# Nanobody swaps against SH3 and cysteine-rich domain-containing protein 3-like

The starting design is a nanobody that lays its CDR2 and the following framework along a strand of the target, SH3 and cysteine-rich domain-containing protein 3-like from jawed vertebrates (the sequence may be a single domain). All structures and effects here come from a prediction model, not from measurement, and real binding may differ.

Target: GPQCSSPPPLFRQGKIGEKIGYFPPNFIIRVRAGERVHKVTRSFVGNREIGQITLKKDQIVVQKGEEVNGYVKVYTGRKVGLFPVGFLQEI

Starting design: QVQLQESGGGLVQAGGSLRLSCAASGRTFSIEVTAWFRQTPGKEREFVAAILSSGDVTLYADSVKGRLTISRGNAKNTVSLQMNVLKPDDTAVYYCAASSRLRLKRMDYWGQGTQVTVSS

Structure prediction before any mutation:
Amino acid sequence: GPQCSSPPPLFRQGKIGEKIGYFPPNFIIRVRAGERVHKVTRSFVGNREIGQITLKKDQIVVQKGEEVNGYVKVYTGRKVGLFPVGFLQEI
Amino acid sequence: QVQLQESGGGLVQAGGSLRLSCAASGRTFSIEVTAWFRQTPGKEREFVAAILSSGDVTLYADSVKGRLTISRGNAKNTVSLQMNVLKPDDTAVYYCAASSRLRLKRMDYWGQGTQVTVSS
Repeated sequence: GPQCSSPPPLFRQGKIGEKIGYFPPNFIIRVRAGERVHKVTRSFVGNREIGQITLKKDQIVVQKGEEVNGYVKVYTGRKVGLFPVGFLQEI
Repeated sequence: QVQLQESGGGLVQAGGSLRLSCAASGRTFSIEVTAWFRQTPGKEREFVAAILSSGDVTLYADSVKGRLTISRGNAKNTVSLQMNVLKPDDTAVYYCAASSRLRLKRMDYWGQGTQVTVSS
């Protein structure tokens, strides 16, 4: 929100912004059998016109399908898009 | 070292609910991820659900389809698995596992397991 007192613009309620002992989960990720799960190791701003997704370091994603030309389709629990495979580490 | 102890298993009819708990003791500050796995005789252990130490991310096997909820428990160093609308196929030994690194394969610590049996 505005920088002063700021109604928080879009946060889930609660003061989720503090990691205090109770957190409603923000990211529920379904994983199908055989799918690989990764952590993003490096932030990347994707070009939406060619189907790429913007993700930040430390986000968790599920790999959907195989790598093609250094990119792989990933699923964040909400969105799908292409992401550099070199910026992922399987967990 | 970390020790894990599951509780809450038992016999329940199809459609029923159970709540499993995993209590961790020892050097618990180092845990990055806690997860539940399950195993039926003659089959490989399968992933059920995980919660990261940040608390912001939970993962679920698609096979449980929103019937199971992993959360931090009320007691310190506990993780719960609420299991609703149970089916006979959910019958298994459920294991709590934890790792000091963010990974879901080759977890560092394992409990001894708790039996869940779902009768029709």

Numbering is sequential along each chain, with no antibody scheme. Binder D56, T58, Y60 and D62 pair backbone to backbone with the target strand at F27, I29 and V31. Binder L52, V57 and L59 cover a hydrophobic patch formed by target F27, I29, V31, V37 and I60. From CDR3, L102 and R103 meet target I91, and K105 forms a salt bridge with target E90.

Each mutant is built on and compared with the working design, the best one up to that point. All swaps are in the binder.

## G55R + L59Y

In CDR2, G55 only grazes target P25, while L59 rests on target I29, V31 and V37. Computed binding goes down sharply, and the mutant cannot be placed reliably on the target. Tyrosine may be too bulky for the leucine's site, but the arginine could also be responsible.

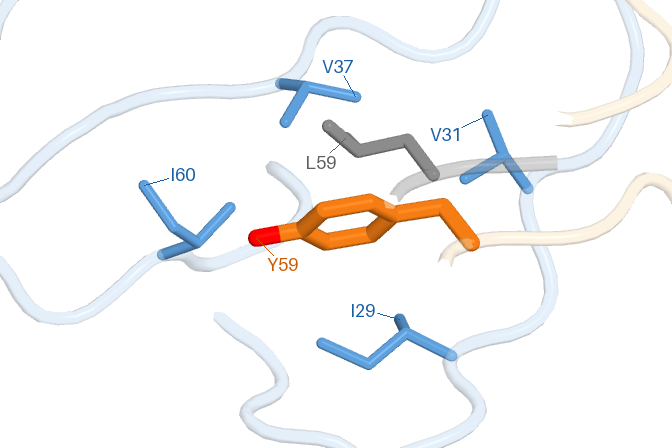
L59Y beside target I29, V31, V37 and I60, with the old side chain gray, the new one orange and target residues blue. Throughout, dashed lines are the polar contacts of just the one model drawn; only those that persist from model to model count as bonds in the text.

## R103M

R103 in CDR3 lies against target I91. Predicted affinity is lower with methionine, which hardly reaches that residue. The long arginine side chain probably covers the isoleucine better, and its charge may also matter.

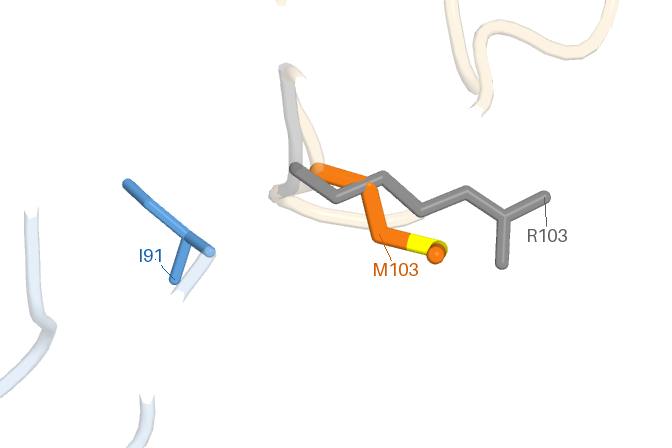
R103M beside target I91, with the old binder laid onto the new pose.

## D56G

D56 in CDR2 hydrogen-bonds to target F27, backbone to backbone. The swap is expected to enhance affinity, and it enters the working design. Glycine keeps the same bond, so the contacts do not explain the gain. It may remove the cost of holding a carboxylate near the interface, or let the backbone turn more easily.

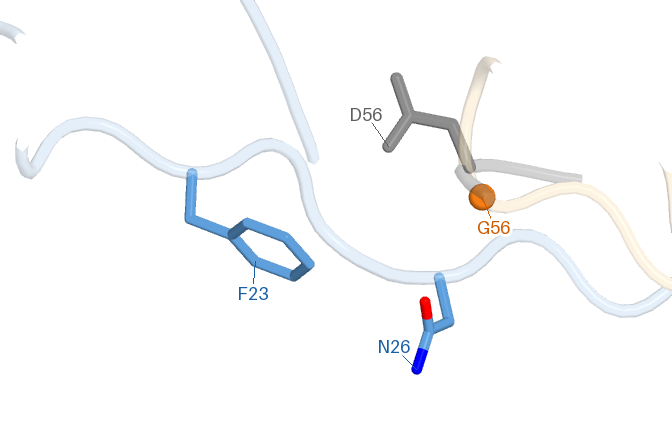
D56G with target F23 and N26.

## V57L + L59I

V57 touches target F27 and I60, and its CDR2 neighbor L59 touches target I29, V31 and V37. Together the swaps are predicted to destabilize the complex. L57 adds contact with target I29, but I59 only brushes target I29, V31 and I60. The binder shifts, and G56 loses its backbone bond to target F27. Both swaps preserve hydrophobic character, which suggests that shape matters on this patch, though their effects cannot be separated.

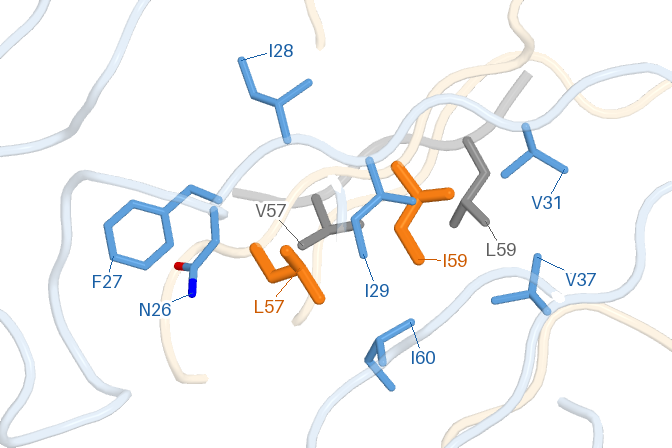
V57L + L59I with target N26 to I29, V31, V37 and I60.

## T58I

T58 in CDR2 pairs with the backbone of target F27 and I29, and its hydroxyl also bonds to the F27 backbone. Computed binding goes up, so the working design now carries D56G + T58I. Isoleucine keeps the strand pairing and leans on target N26, although the hydroxyl bond is gone and binder V57 leaves target F27. Like threonine, it branches at the beta carbon, a shape that favors strands, so it plausibly adds nonpolar contact while preserving the backbone geometry.

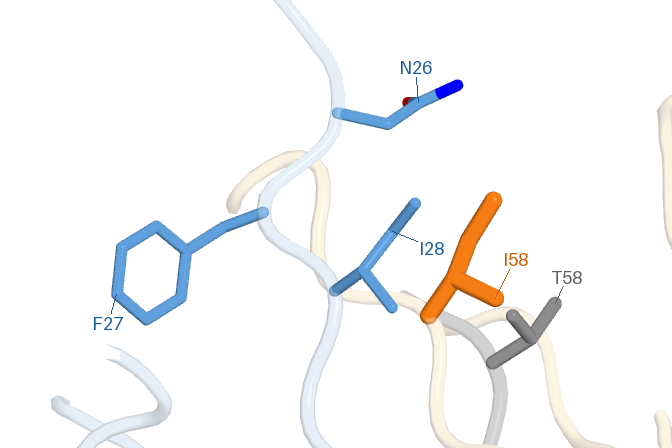
T58I with target N26, F27 and I28.

## K105R

K105 in CDR3 makes the salt bridge to target E90. Predicted affinity is essentially unchanged, and the working design keeps lysine. Arginine retains the bridge and also nestles against the glutamate. The shared positive charge seems to matter more than the added contact.

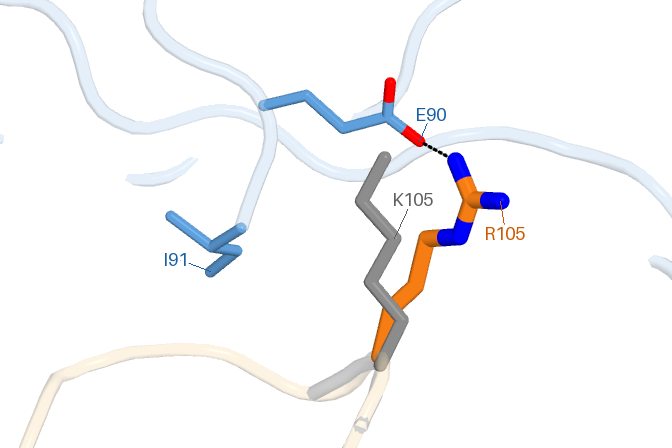
K105R with target E90 and I91.

## V57A + L102I

V57 in CDR2 now sits on target I60, and L102 in CDR3 on target K39 and I91. The predicted effect is negative. Both new residues keep those partners, but the binder moves and its L59 loses target I29. A shorter side chain at 57 or earlier branching at 102 may change how the whole face seats.

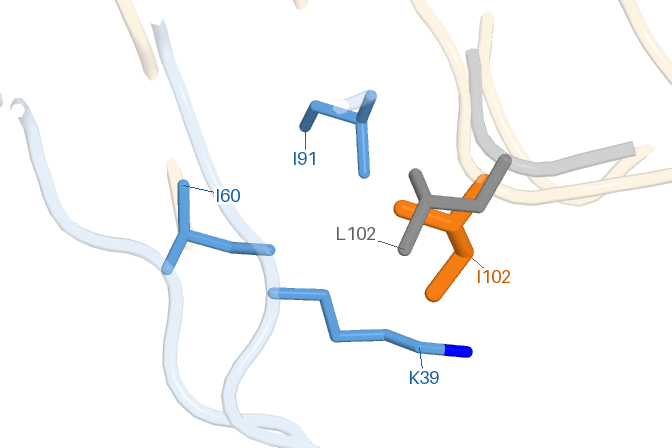
L102I with target K39, I60 and I91.

## G56T + I58W

G56 bonds to the backbone of target F27, while I58 pairs with target F27 and I29 and touches target N26. Predicted affinity is far lower, and no dependable binding pose emerges. Threonine may restrict the CDR2 backbone, or the large indole may disrupt strand pairing. This mutant cannot distinguish the two.

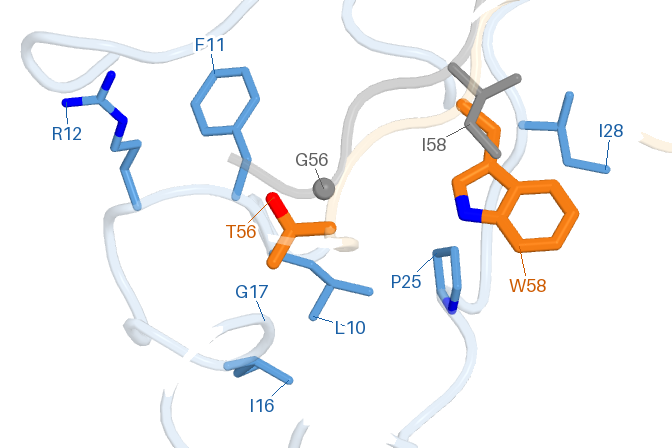
G56T + I58W with target L10, F11, R12, I16, G17, P25 and I28.

## I58L

I58 holds the middle of the paired strand, bonded to target F27 and I29 with its side chain on target N26. Leucine is predicted to destabilize the complex severely. In a shifted pose, L58 loses those backbone bonds and touches target I60 instead. Binder L52 and V57 come off target I60, and G56 lets go of target F27.

New contacts fail to compensate: binder F47 meets target V31, D62 forms a salt bridge with target R32, and K105 presses against target E90. Leucine and isoleucine are isomers, so the loss of beta branching is a likelier cause than size.

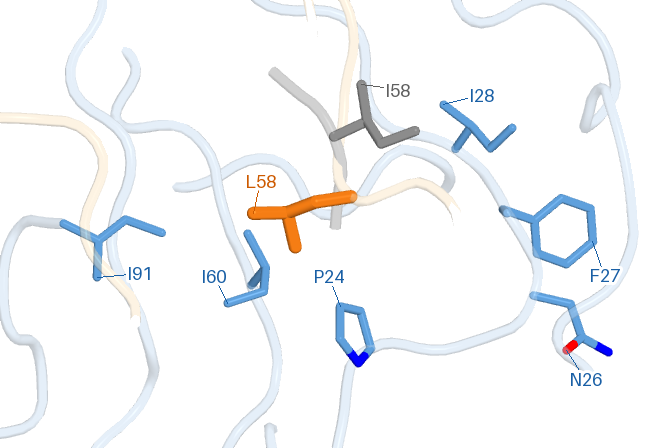
I58L with target P24, N26, F27, I28, I60 and I91.

## L59H

In the working design, L59 contacts target I29 and V31. With histidine, computed binding goes down steeply, and the binder's placement becomes uncertain. A flat, polar ring is probably a poor match for these aliphatic side chains.

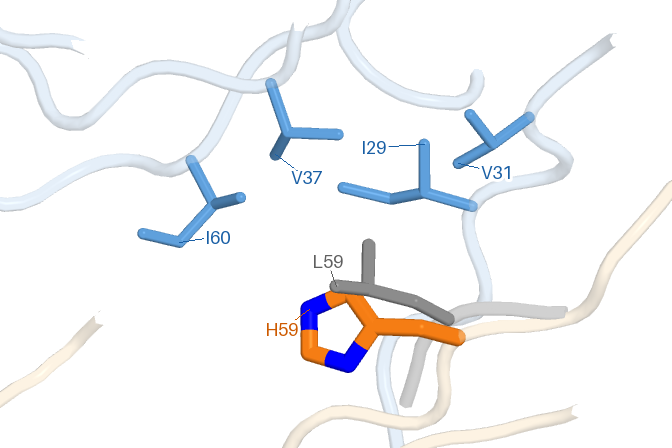
L59H laid onto the earlier design's pose, with target I29, V31, V37 and I60.

## I58Y

I58 combines side-chain contact at target N26 with backbone bonds to target F27 and I29. The swap is expected to reduce affinity. Tyrosine keeps all of these and adds a hydrogen bond to target N26, yet the binder shifts and its L59 loses target V31. The new bond apparently does not repay the poorer seating that comes with a large residue lacking beta branching.

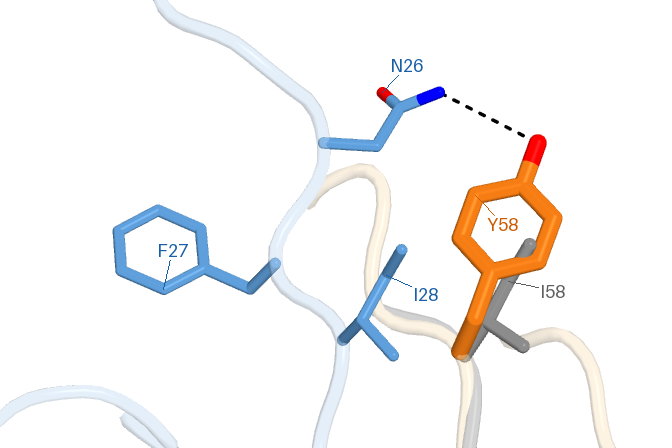
I58Y with target N26, F27 and I28.

## L59F

L59 lies across target I29 and V31. The predicted effect is strongly negative. Phenylalanine keeps target I29 but trades V31 for target I60 and I91. As the pose changes, binder L52 and V57 lose target I60, and V57 moves onto target F27. The ring seems to displace its neighbors, suggesting that hydrophobicity alone is not enough here.

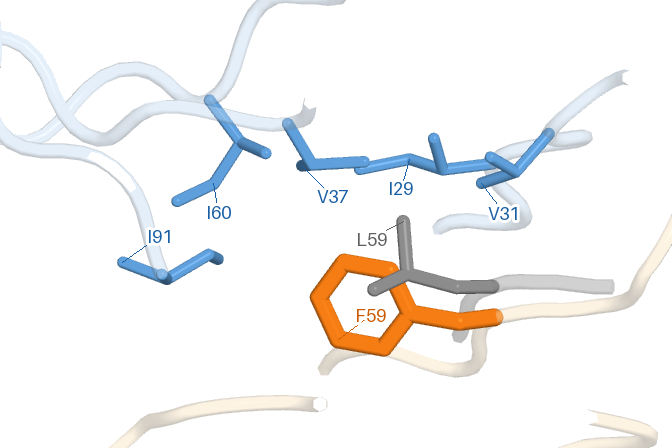
L59F with target I29, V31, V37, I60 and I91.

## L52R + L104M

L52 in CDR2 covers target I60, and L104 in CDR3 touches target V37 in the working design. Predicted affinity is much lower. R52 makes only glancing contact with target D58 and I60, whereas M104 keeps target V37 and adds target I91. A charge placed at the hydrophobic patch without a salt bridge is the more plausible cause, but neither swap is tested alone.

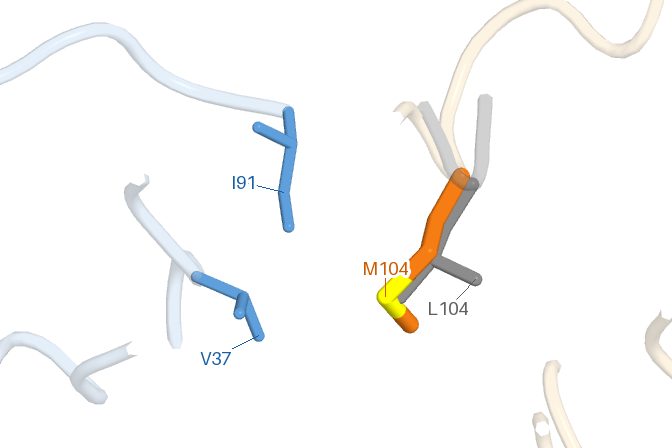
L104M with target V37 and I91.

## L59F + K105Q

L59 meets target I29 and V31, and K105 pairs with the charge of target E90. The swaps are expected to reduce affinity greatly, and no trustworthy pose is found. Glutamine cannot form a salt bridge, but L59F is already very unfavorable alone, so the cost of K105Q remains unknown.

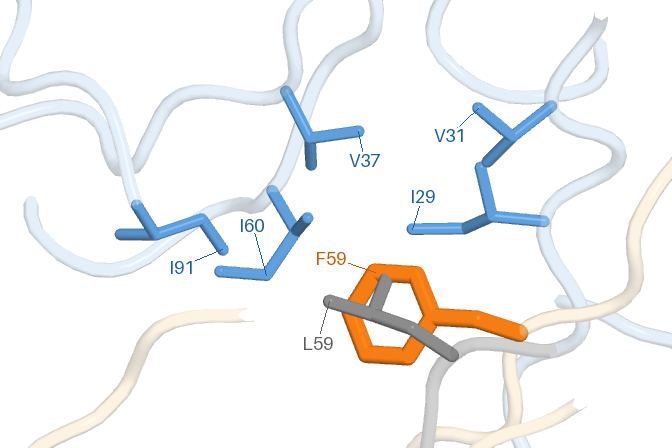
The L59F swap of this mutant, with target I29, V31, V37, I60 and I91.

## L104S

L104 in CDR3 rests against target V37. Computed binding goes down by a wide margin, leaving the binder without a well-defined position. Small, polar serine likely removes hydrophobic cover from the valine, and it may also change how the loop sits.

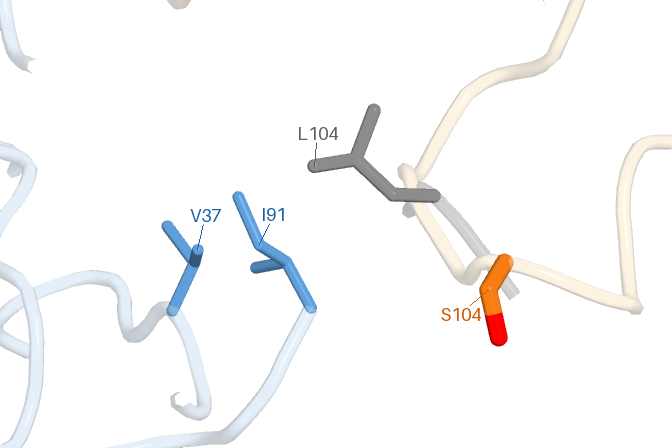
L104S laid onto the earlier design's pose, with target V37 and I91.

## S53W + G55Q

Neither S53 nor G55 in CDR2 has a consistent target contact in the working design. The pair is predicted to stabilize the complex, and both swaps are kept. Q55 reaches target I60, while W53 still has no lasting partner on the target. Glutamine may extend the cover over the patch, but tryptophan could help indirectly by shaping the loop, so the gain belongs to the pair.

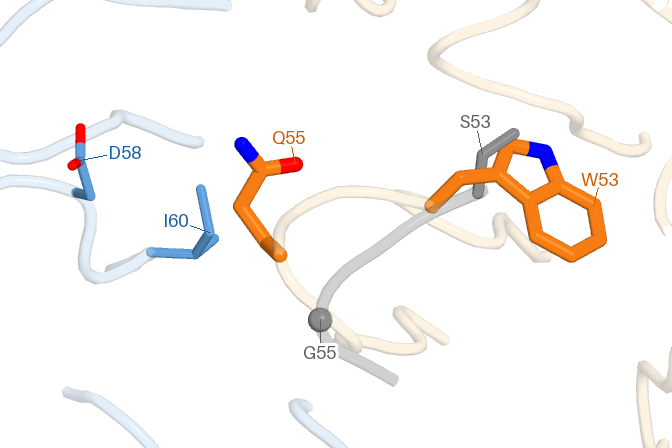
S53W + G55Q with target D58 and I60.

## S53W + G55Q + D56G + T58I

The best design overall carries these four CDR2 swaps. Its predicted affinity is far higher than that of the starting design, and its interface is modelled with confidence.

Final design: QVQLQESGGGLVQAGGSLRLSCAASGRTFSIEVTAWFRQTPGKEREFVAAILWSQGVILYADSVKGRLTISRGNAKNTVSLQMNVLKPDDTAVYYCAASSRLRLKRMDYWGQGTQVTVSS

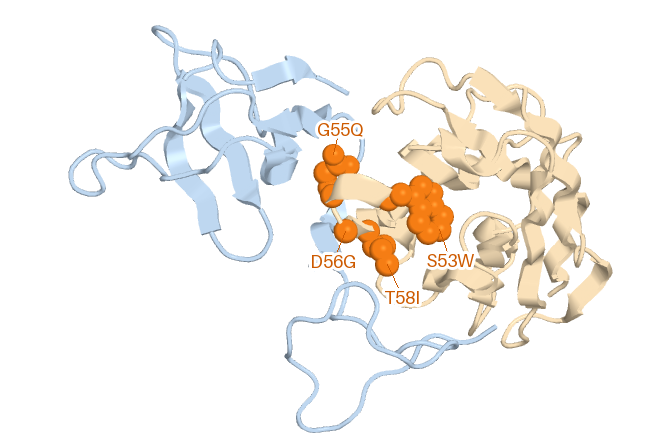
The whole final complex, with the target pale blue, the binder pale orange and the side chains that differ from the start as orange spheres.

The predictions favor a binder whose backbone at 56, 58, 60 and 62 pairs with target F27, I29 and V31. Glycine is preferred to aspartate at 56. Position 58 does best with beta-branched isoleucine, while leucine and tyrosine shift the pose.

Beside that strand, the predictions favor aliphatic side chains of the existing shapes: L52 and V57 on target I60, L59 on target I29, V31 and V37, L102 on target K39 and I91, and L104 on target V37 and I91. W53 and Q55 are favored together at the edge of the patch. Arginine suits 103 better than methionine, and either lysine or arginine at 105 serves target E90.

The clearest things to avoid are rings at 59, leucine at 58 and serine at 104. Arginine at 52 and reshaped side chains at 57 or 102 are suspect, though seen only in double mutants. An added contact is not expected to help if it pulls the binder's other side chains off the hydrophobic patch.